# Substitutions in a nanobody against a DUF551 domain-containing protein

The target was a DUF551 domain-containing protein from Gammaproteobacteria.

Target sequence: MSDIFIIQSTEVFSRLSASHPSVEVWQDSEFSDDGYAYYWLVANSDGETRMLAYIRCKDGGCEQRTYDLEGDDLWIPAGTAAA

Starting nanobody, numbered sequentially along the chain: QVQLQESGGGLVMTGGSLRLSCAVSGRILSFYAMAWFRQAPGKEREFVSGMISGVSGPYSADSVKDRFTISRDKTKNTVYLQMNSLKPEDTAVYYCAAGRVTPGTRLSSPTDYSYWGQGTQVTVSS

All structures and binding outcomes here came from computation, not experiment.

## Round 1: V55G and V101I

With V55G in CDR2 and V101I in CDR3, the nanobody ranked worse than the start, which remained the working design. Binder Val55 had rested against target Trp26 and Asp28, and binder Val101 against target Trp40 and Met51. The variant could not be placed reliably. Glycine may have given up useful packing, or isoleucine may have crowded its neighbours.

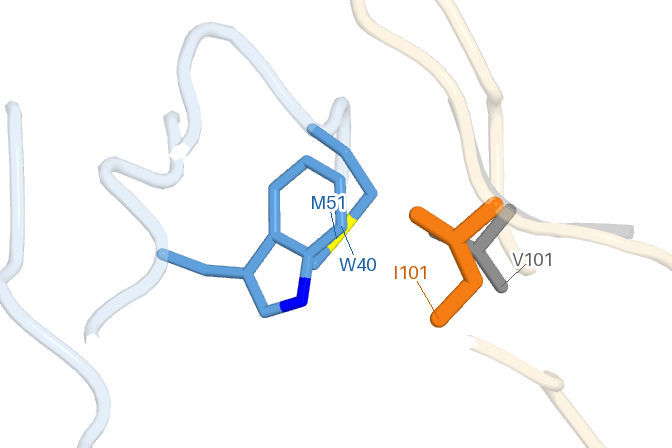
V101I beside target Trp40 and Met51, with the old side chain gray, the new one orange and target residues blue. Here and below, any dashes link polar atoms that lie close in one sampled model; the text follows the consensus of the predictions, so the two can differ.

## Round 2: P103I and L107Y

Computed binding went down sharply with P103I and L107Y, both in CDR3. Binder Pro103 had touched target Trp40 and Ala53, while binder Leu107 lay against target Trp26, Thr49 and Met51. No dependable binding mode emerged. Both replacements were larger, so either could have overfilled a snug site.

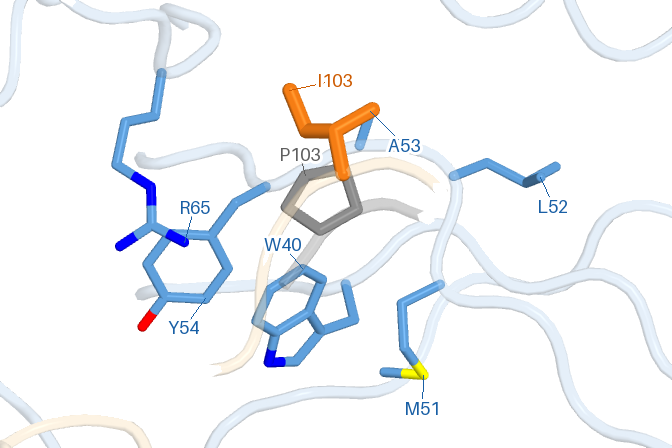
P103I with target residues including Trp40, Leu52 and Ala53.

## Round 3: G54K

G54K in CDR2 was predicted to weaken binding. The backbone of binder Gly54 had hydrogen-bonded to Ser29 and Glu30 in a target loop. Lysine might seem suited to that acidic loop, but the variant's placement was uncertain. The bonds may have depended on a backbone shape that glycine adopts more easily.

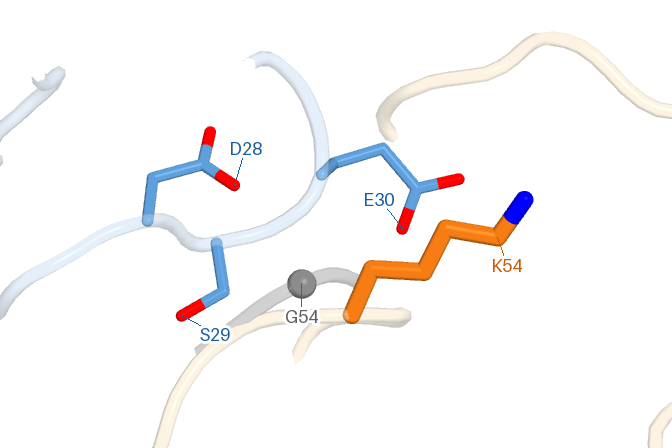
G54K laid onto the earlier design's pose, near target Asp28, Ser29 and Glu30.

## Round 4: T102Y and L107P

The CDR3 pair T102Y and L107P ranked far worse. Binder Thr102 had only grazed target Trp40 and Met51, whereas binder Leu107 had shared a backbone hydrogen bond with target Thr49. Proline lacks an amide hydrogen and could have disrupted that pairing. Without a trustworthy model of the complex, the bulky tyrosine remained a suspect too.

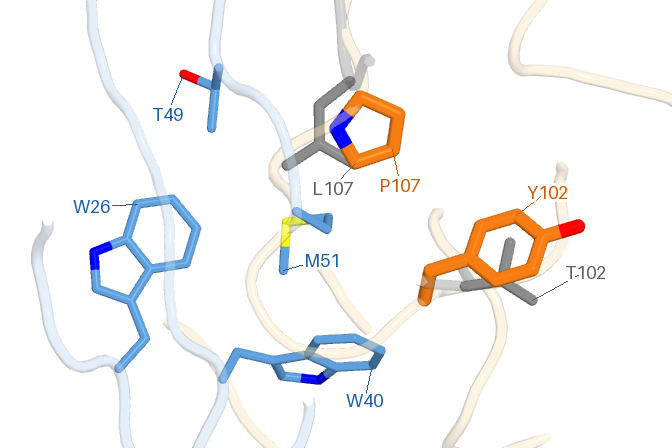
L107P and T102Y superimposed on the earlier design's pose, with target Trp26, Trp40, Thr49 and Met51.

## Round 5: P103S and S109G

P103S and S109G in CDR3 lowered computed binding. Binder Pro103 had set its ring against target Trp40 and Ala53, while binder Ser109 scarcely reached target Glu48. The new contacts could not be established. Losing the rigid, nonpolar ring was a plausible cause, though both substitutions could have loosened the loop.

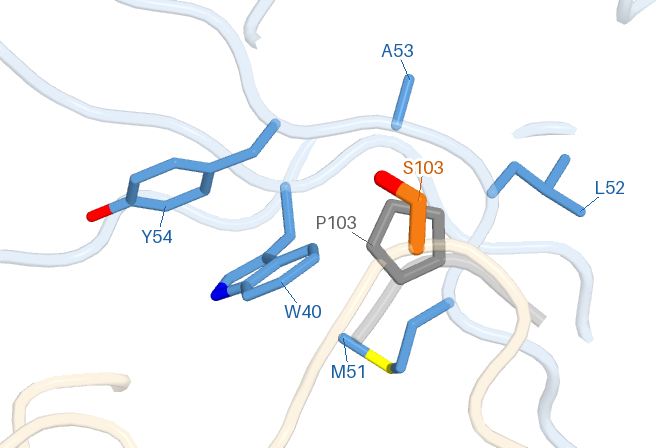
P103S near target Trp40 and the stretch from Met51 to Tyr54.

## Round 6: G54K and V101T

Combining G54K with V101T was predicted to weaken binding greatly. Since G54K alone had cost less, V101T appeared to add harm of its own. Threonine is about the size of valine but would have brought a hydroxyl toward the nonpolar surfaces of target Trp40 and Met51. No reliable structure was available to check this.

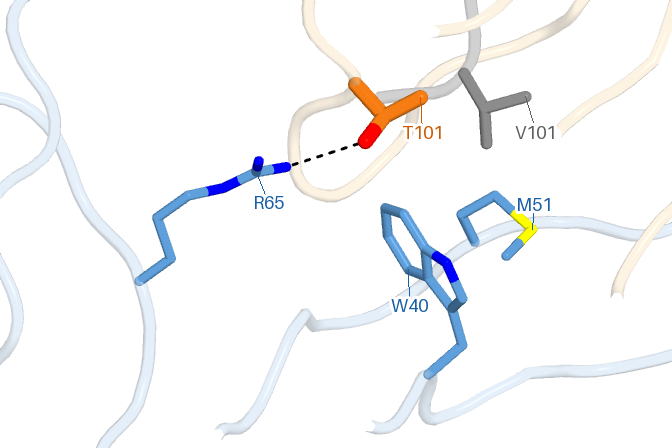
V101T alongside target Trp40, Met51 and Arg65.

## Round 7: R106V and S108G

With R106V and S108G in CDR3, the nanobody ranked better and became the working design. Binder Arg106 had leaned on target Glu48 and Arg50, putting its positive charge near that of Arg50. Valine kept both packing partners and probably relieved the repulsion. Binder Ser108 had brushed target Gly47, Glu48 and Thr49, while the glycine made no lasting contact. The contributions of the two substitutions could not be separated.

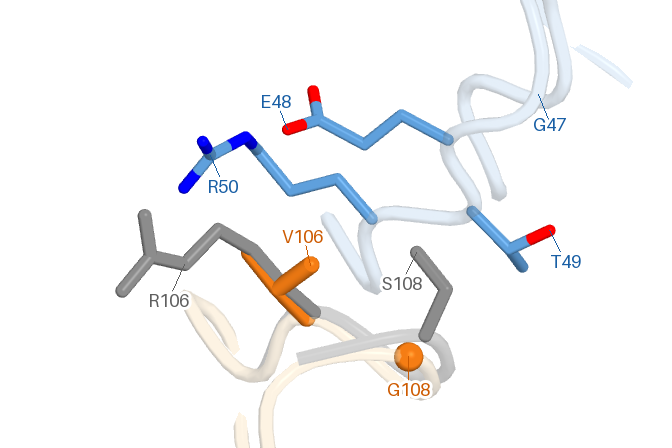
R106V and S108G beside target Gly47, Glu48, Thr49 and Arg50.

## Round 8: F31W and V101R

F31W in CDR1 and V101R in CDR3 sent computed binding far down, and neither was kept. Binder Phe31 had nestled among the target's Phe31, Trp40, Tyr54 and Arg65, with binder Val101 on target Trp40 and Met51. The variant found no convincing position. Tryptophan may have been too large, or arginine too long and charged for the valine site.

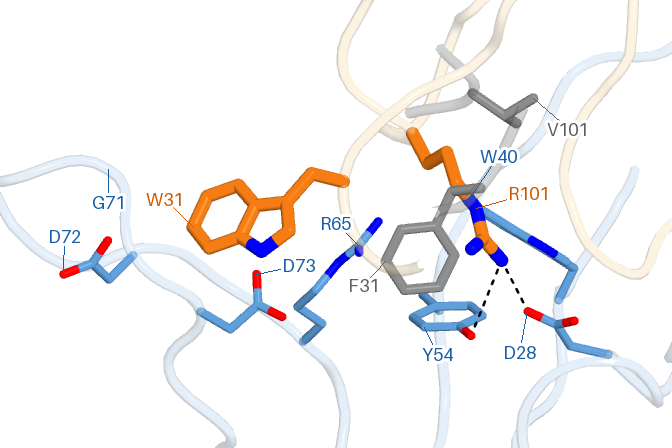
V101R and F31W with target residues including Asp28, Trp40, Tyr54 and Arg65.

## Round 9: Y59Q and G104Y

The variant carrying Y59Q in CDR2 and G104Y in CDR3 ranked far worse. Binder Tyr59 had no consistent target partner, but binder Gly104 had bonded backbone to backbone with target Met51. An aromatic side chain there may have blocked the close approach of the chains, although the complex was too uncertain to show this or to clear Y59Q.

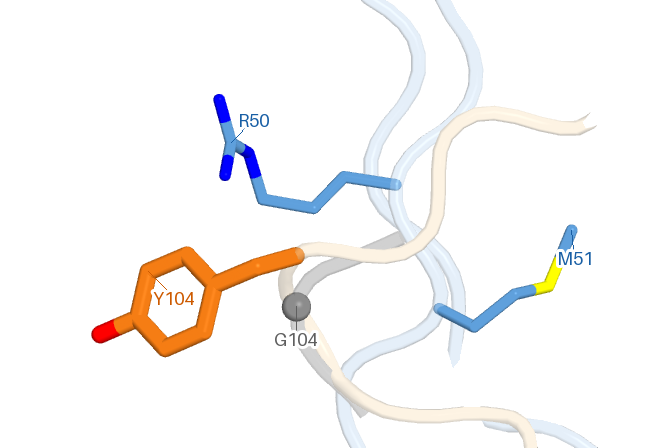
G104Y next to target Arg50 and Met51.

## Round 10: F31K

Computed binding went up with F31K in CDR1, and it joined the working design. Binder Lys31 gave up the ring's packing with target Phe31, Tyr54 and Arg65, stayed against target Trp40 and formed a salt bridge with target Asp28. Lysine probably suited the spot by offering a hydrocarbon stem to the tryptophan and a positive tip to the acidic loop.

Elsewhere, binder Tyr59 gained packing and a hydrogen bond with target Thr49, while binder Val55 lost touch with target Asp28.

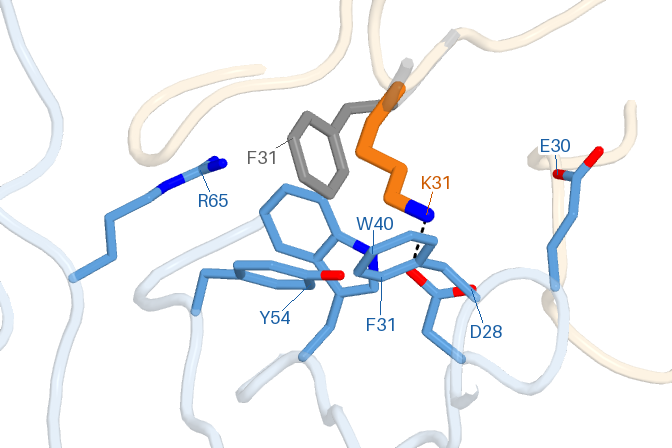
F31K among target Asp28, Glu30, Phe31, Trp40, Tyr54 and Arg65.

## Round 11: S53N and P103L

S53N in CDR2 and P103L in CDR3 were predicted to weaken binding severely and were discarded. Binder Ser53 had only skimmed target Asp28 and Glu30, whereas binder Pro103 had fitted against target Trp40, Leu52 and Ala53. The variant had no clear docking arrangement. If position 103 was responsible, hydrophobicity alone could not replace proline's shape.

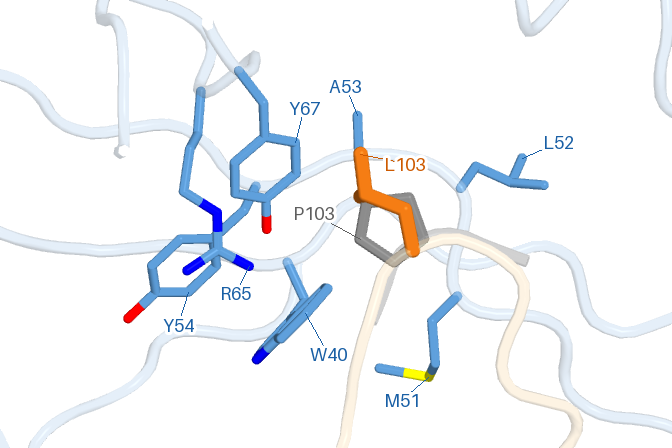
P103L with target residues including Trp40, Leu52, Ala53 and Tyr67.

## Round 12: T102S and G104L

T102S and G104L in CDR3 ranked much worse than the working design. Binder Thr102 had lightly touched target Trp40 and Met51, and binder Gly104 had hydrogen-bonded to the Met51 backbone. The new geometry was unresolved. As in round 9, a large side chain at 104 may have obstructed the pairing, but again it was not tested alone.

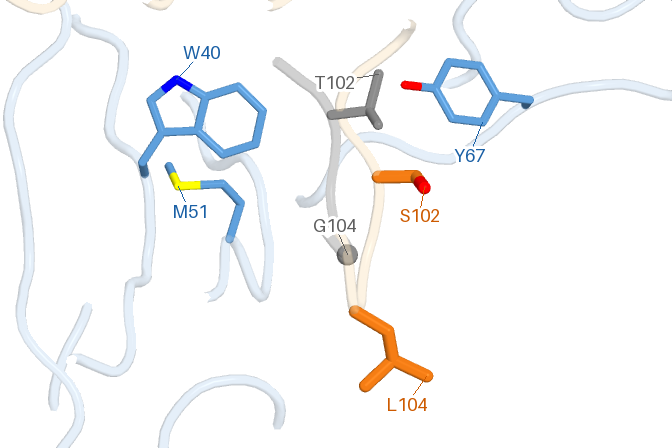
G104L and T102S near target Trp40, Met51 and Tyr67.

## Round 13: V55G and V106R

Computed binding fell steeply with V55G and V106R. Binder Val55 had contacted target Trp26, and binder Val106 target Glu48 and Arg50. The variant could not be positioned with confidence. Restoring arginine presumably revived the repulsion with Arg50, while glycine removed a side chain from the tryptophan surface.

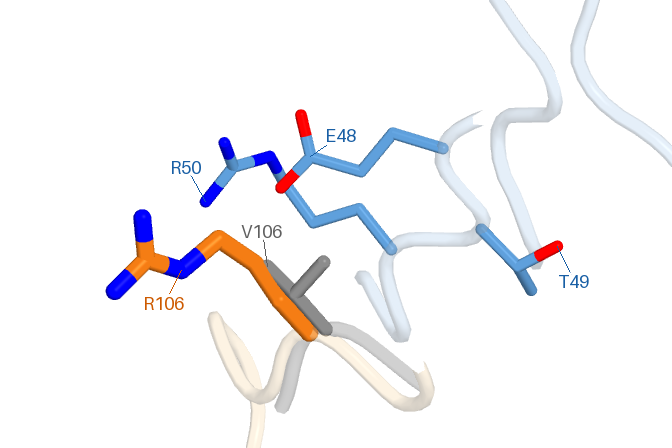
V106R beside target Glu48, Thr49 and Arg50.

## Round 14: L29S and S30E

The CDR1 substitutions L29S and S30E were predicted to strengthen binding and were carried forward. Neither position had held a steady target contact in the working design. Binder Ser29 still made none, but binder Glu30 formed a salt bridge with target Arg65. That charge pair was the likeliest explanation, though an effect of L29S on loop shape could not be excluded.

The backbone of binder Gly104 also gained a hydrogen bond to target Arg50. Binder Gly54 lost its bond to target Glu30, and binder Tyr59 lost its contacts with target Thr49.

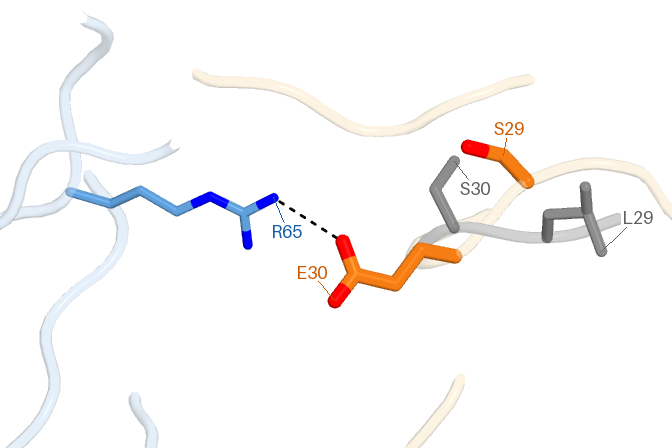
S30E and L29S with target Arg65.

## Round 15: P103M and T105Y

With P103M and T105Y in CDR3, the design ranked far worse, so both were dropped. Binder Tyr105 preserved threonine's packing and backbone bond with target Met51. Binder Met103 kept target Ala53 but lost proline's contacts with Trp40 and Leu52. The salt bridge from binder Glu30 to target Arg65 also disappeared, as did packing between binder Leu107 and target Met51. The local losses pointed toward P103M without ruling out T105Y.

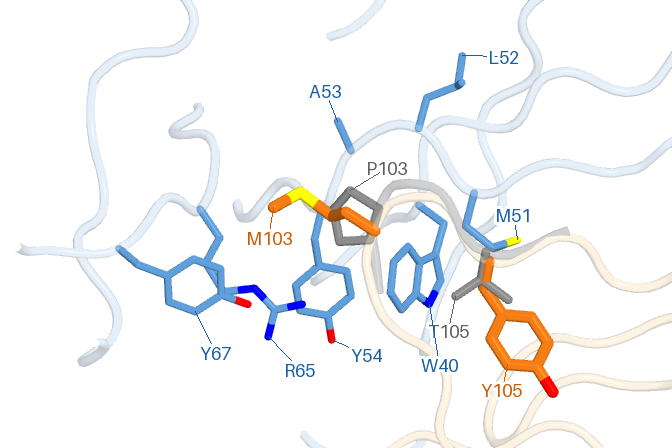
P103M and T105Y with target residues including Trp40, Met51, Leu52 and Ala53.

## Round 16: V55T and L107S

V55T in CDR2 and L107S in CDR3 brought a large drop in computed binding. Both original binder residues had lain against target Trp26, and Leu107 had also covered target Thr49 and Met51. No credible complex resulted. The polar replacements probably matched this largely nonpolar patch poorly, and serine also lacked leucine's reach.

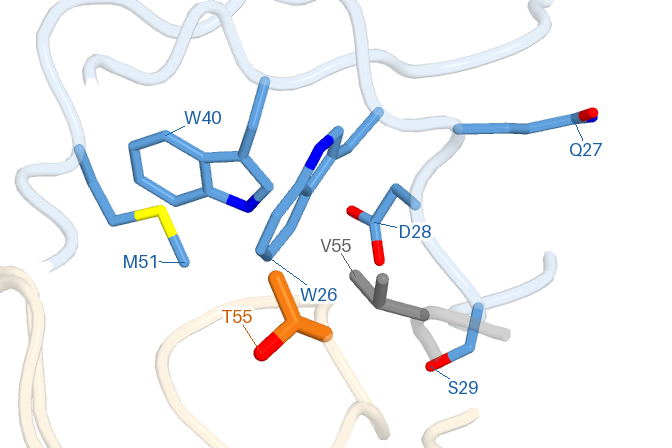
V55T near target residues including Trp26, Gln27 and Asp28.

## Round 17: T105D and L107P

T105D and L107P in CDR3 ranked far worse, leaving the working design unchanged. Binder Thr105 and Leu107 had paired their backbones with target Met51 and Thr49, respectively. The variant's orientation was uncertain. Aspartate and proline are both poor strand formers, so either might have undone the pairing.

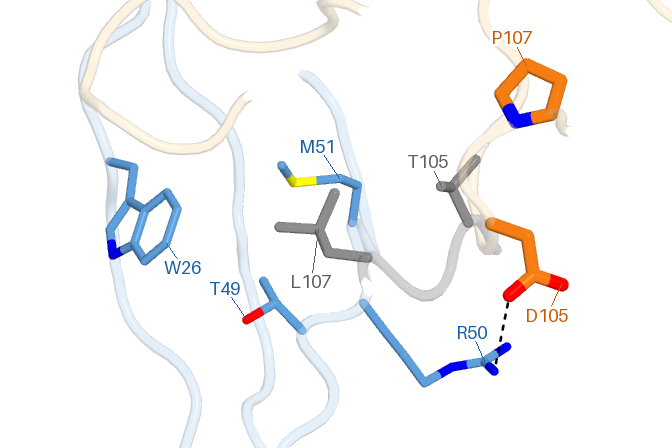
T105D and L107P beside target Trp26, Thr49, Arg50 and Met51.

## The final design and what the target wants

The best design came from round 14. It carried L29S, S30E, F31K, R106V and S108G, ranked far better than the start, and had a confidently predicted interface.

Final sequence: QVQLQESGGGLVMTGGSLRLSCAVSGRISEKYAMAWFRQAPGKEREFVSGMISGVSGPYSADSVKDRFTISRDKTKNTVYLQMNSLKPEDTAVYYCAAGRVTPGTVLGSPTDYSYWGQGTQVTVSS

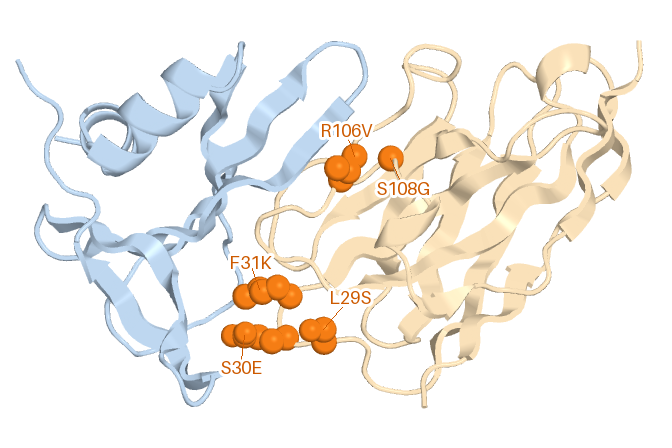
The whole final complex, with the target pale blue, the binder pale orange and side chains that differ from the start as orange spheres.

The predictions favored a CDR3 running along the target strand from Thr49 to Met51, held by backbone hydrogen bonds from binder Gly104, Thr105 and Leu107. Binder Gly54 made a similar link to target Ser29. Around these bonds they favored modest nonpolar side chains: binder Val101 and Pro103 on target Trp40, and binder Ile52, Val55 and Leu107 on target Trp26. Ile52 was never varied, and most of the others changed only in pairs.

Nearby, the predictions favored matched charges. That meant an acid at binder position 30 facing target Arg65, a neutral valine at binder 106 beside target Arg50, and lysine at binder 31. In the final model, that lysine formed salt bridges with target Asp28 and Glu30, touched Trp40 and hydrogen-bonded to Tyr54.

They disfavored variants that replaced binder Pro103 or Leu107, put large side chains on Gly54 or Gly104, made Val101 larger or more polar, made Val55 smaller or polar, or returned arginine to position 106.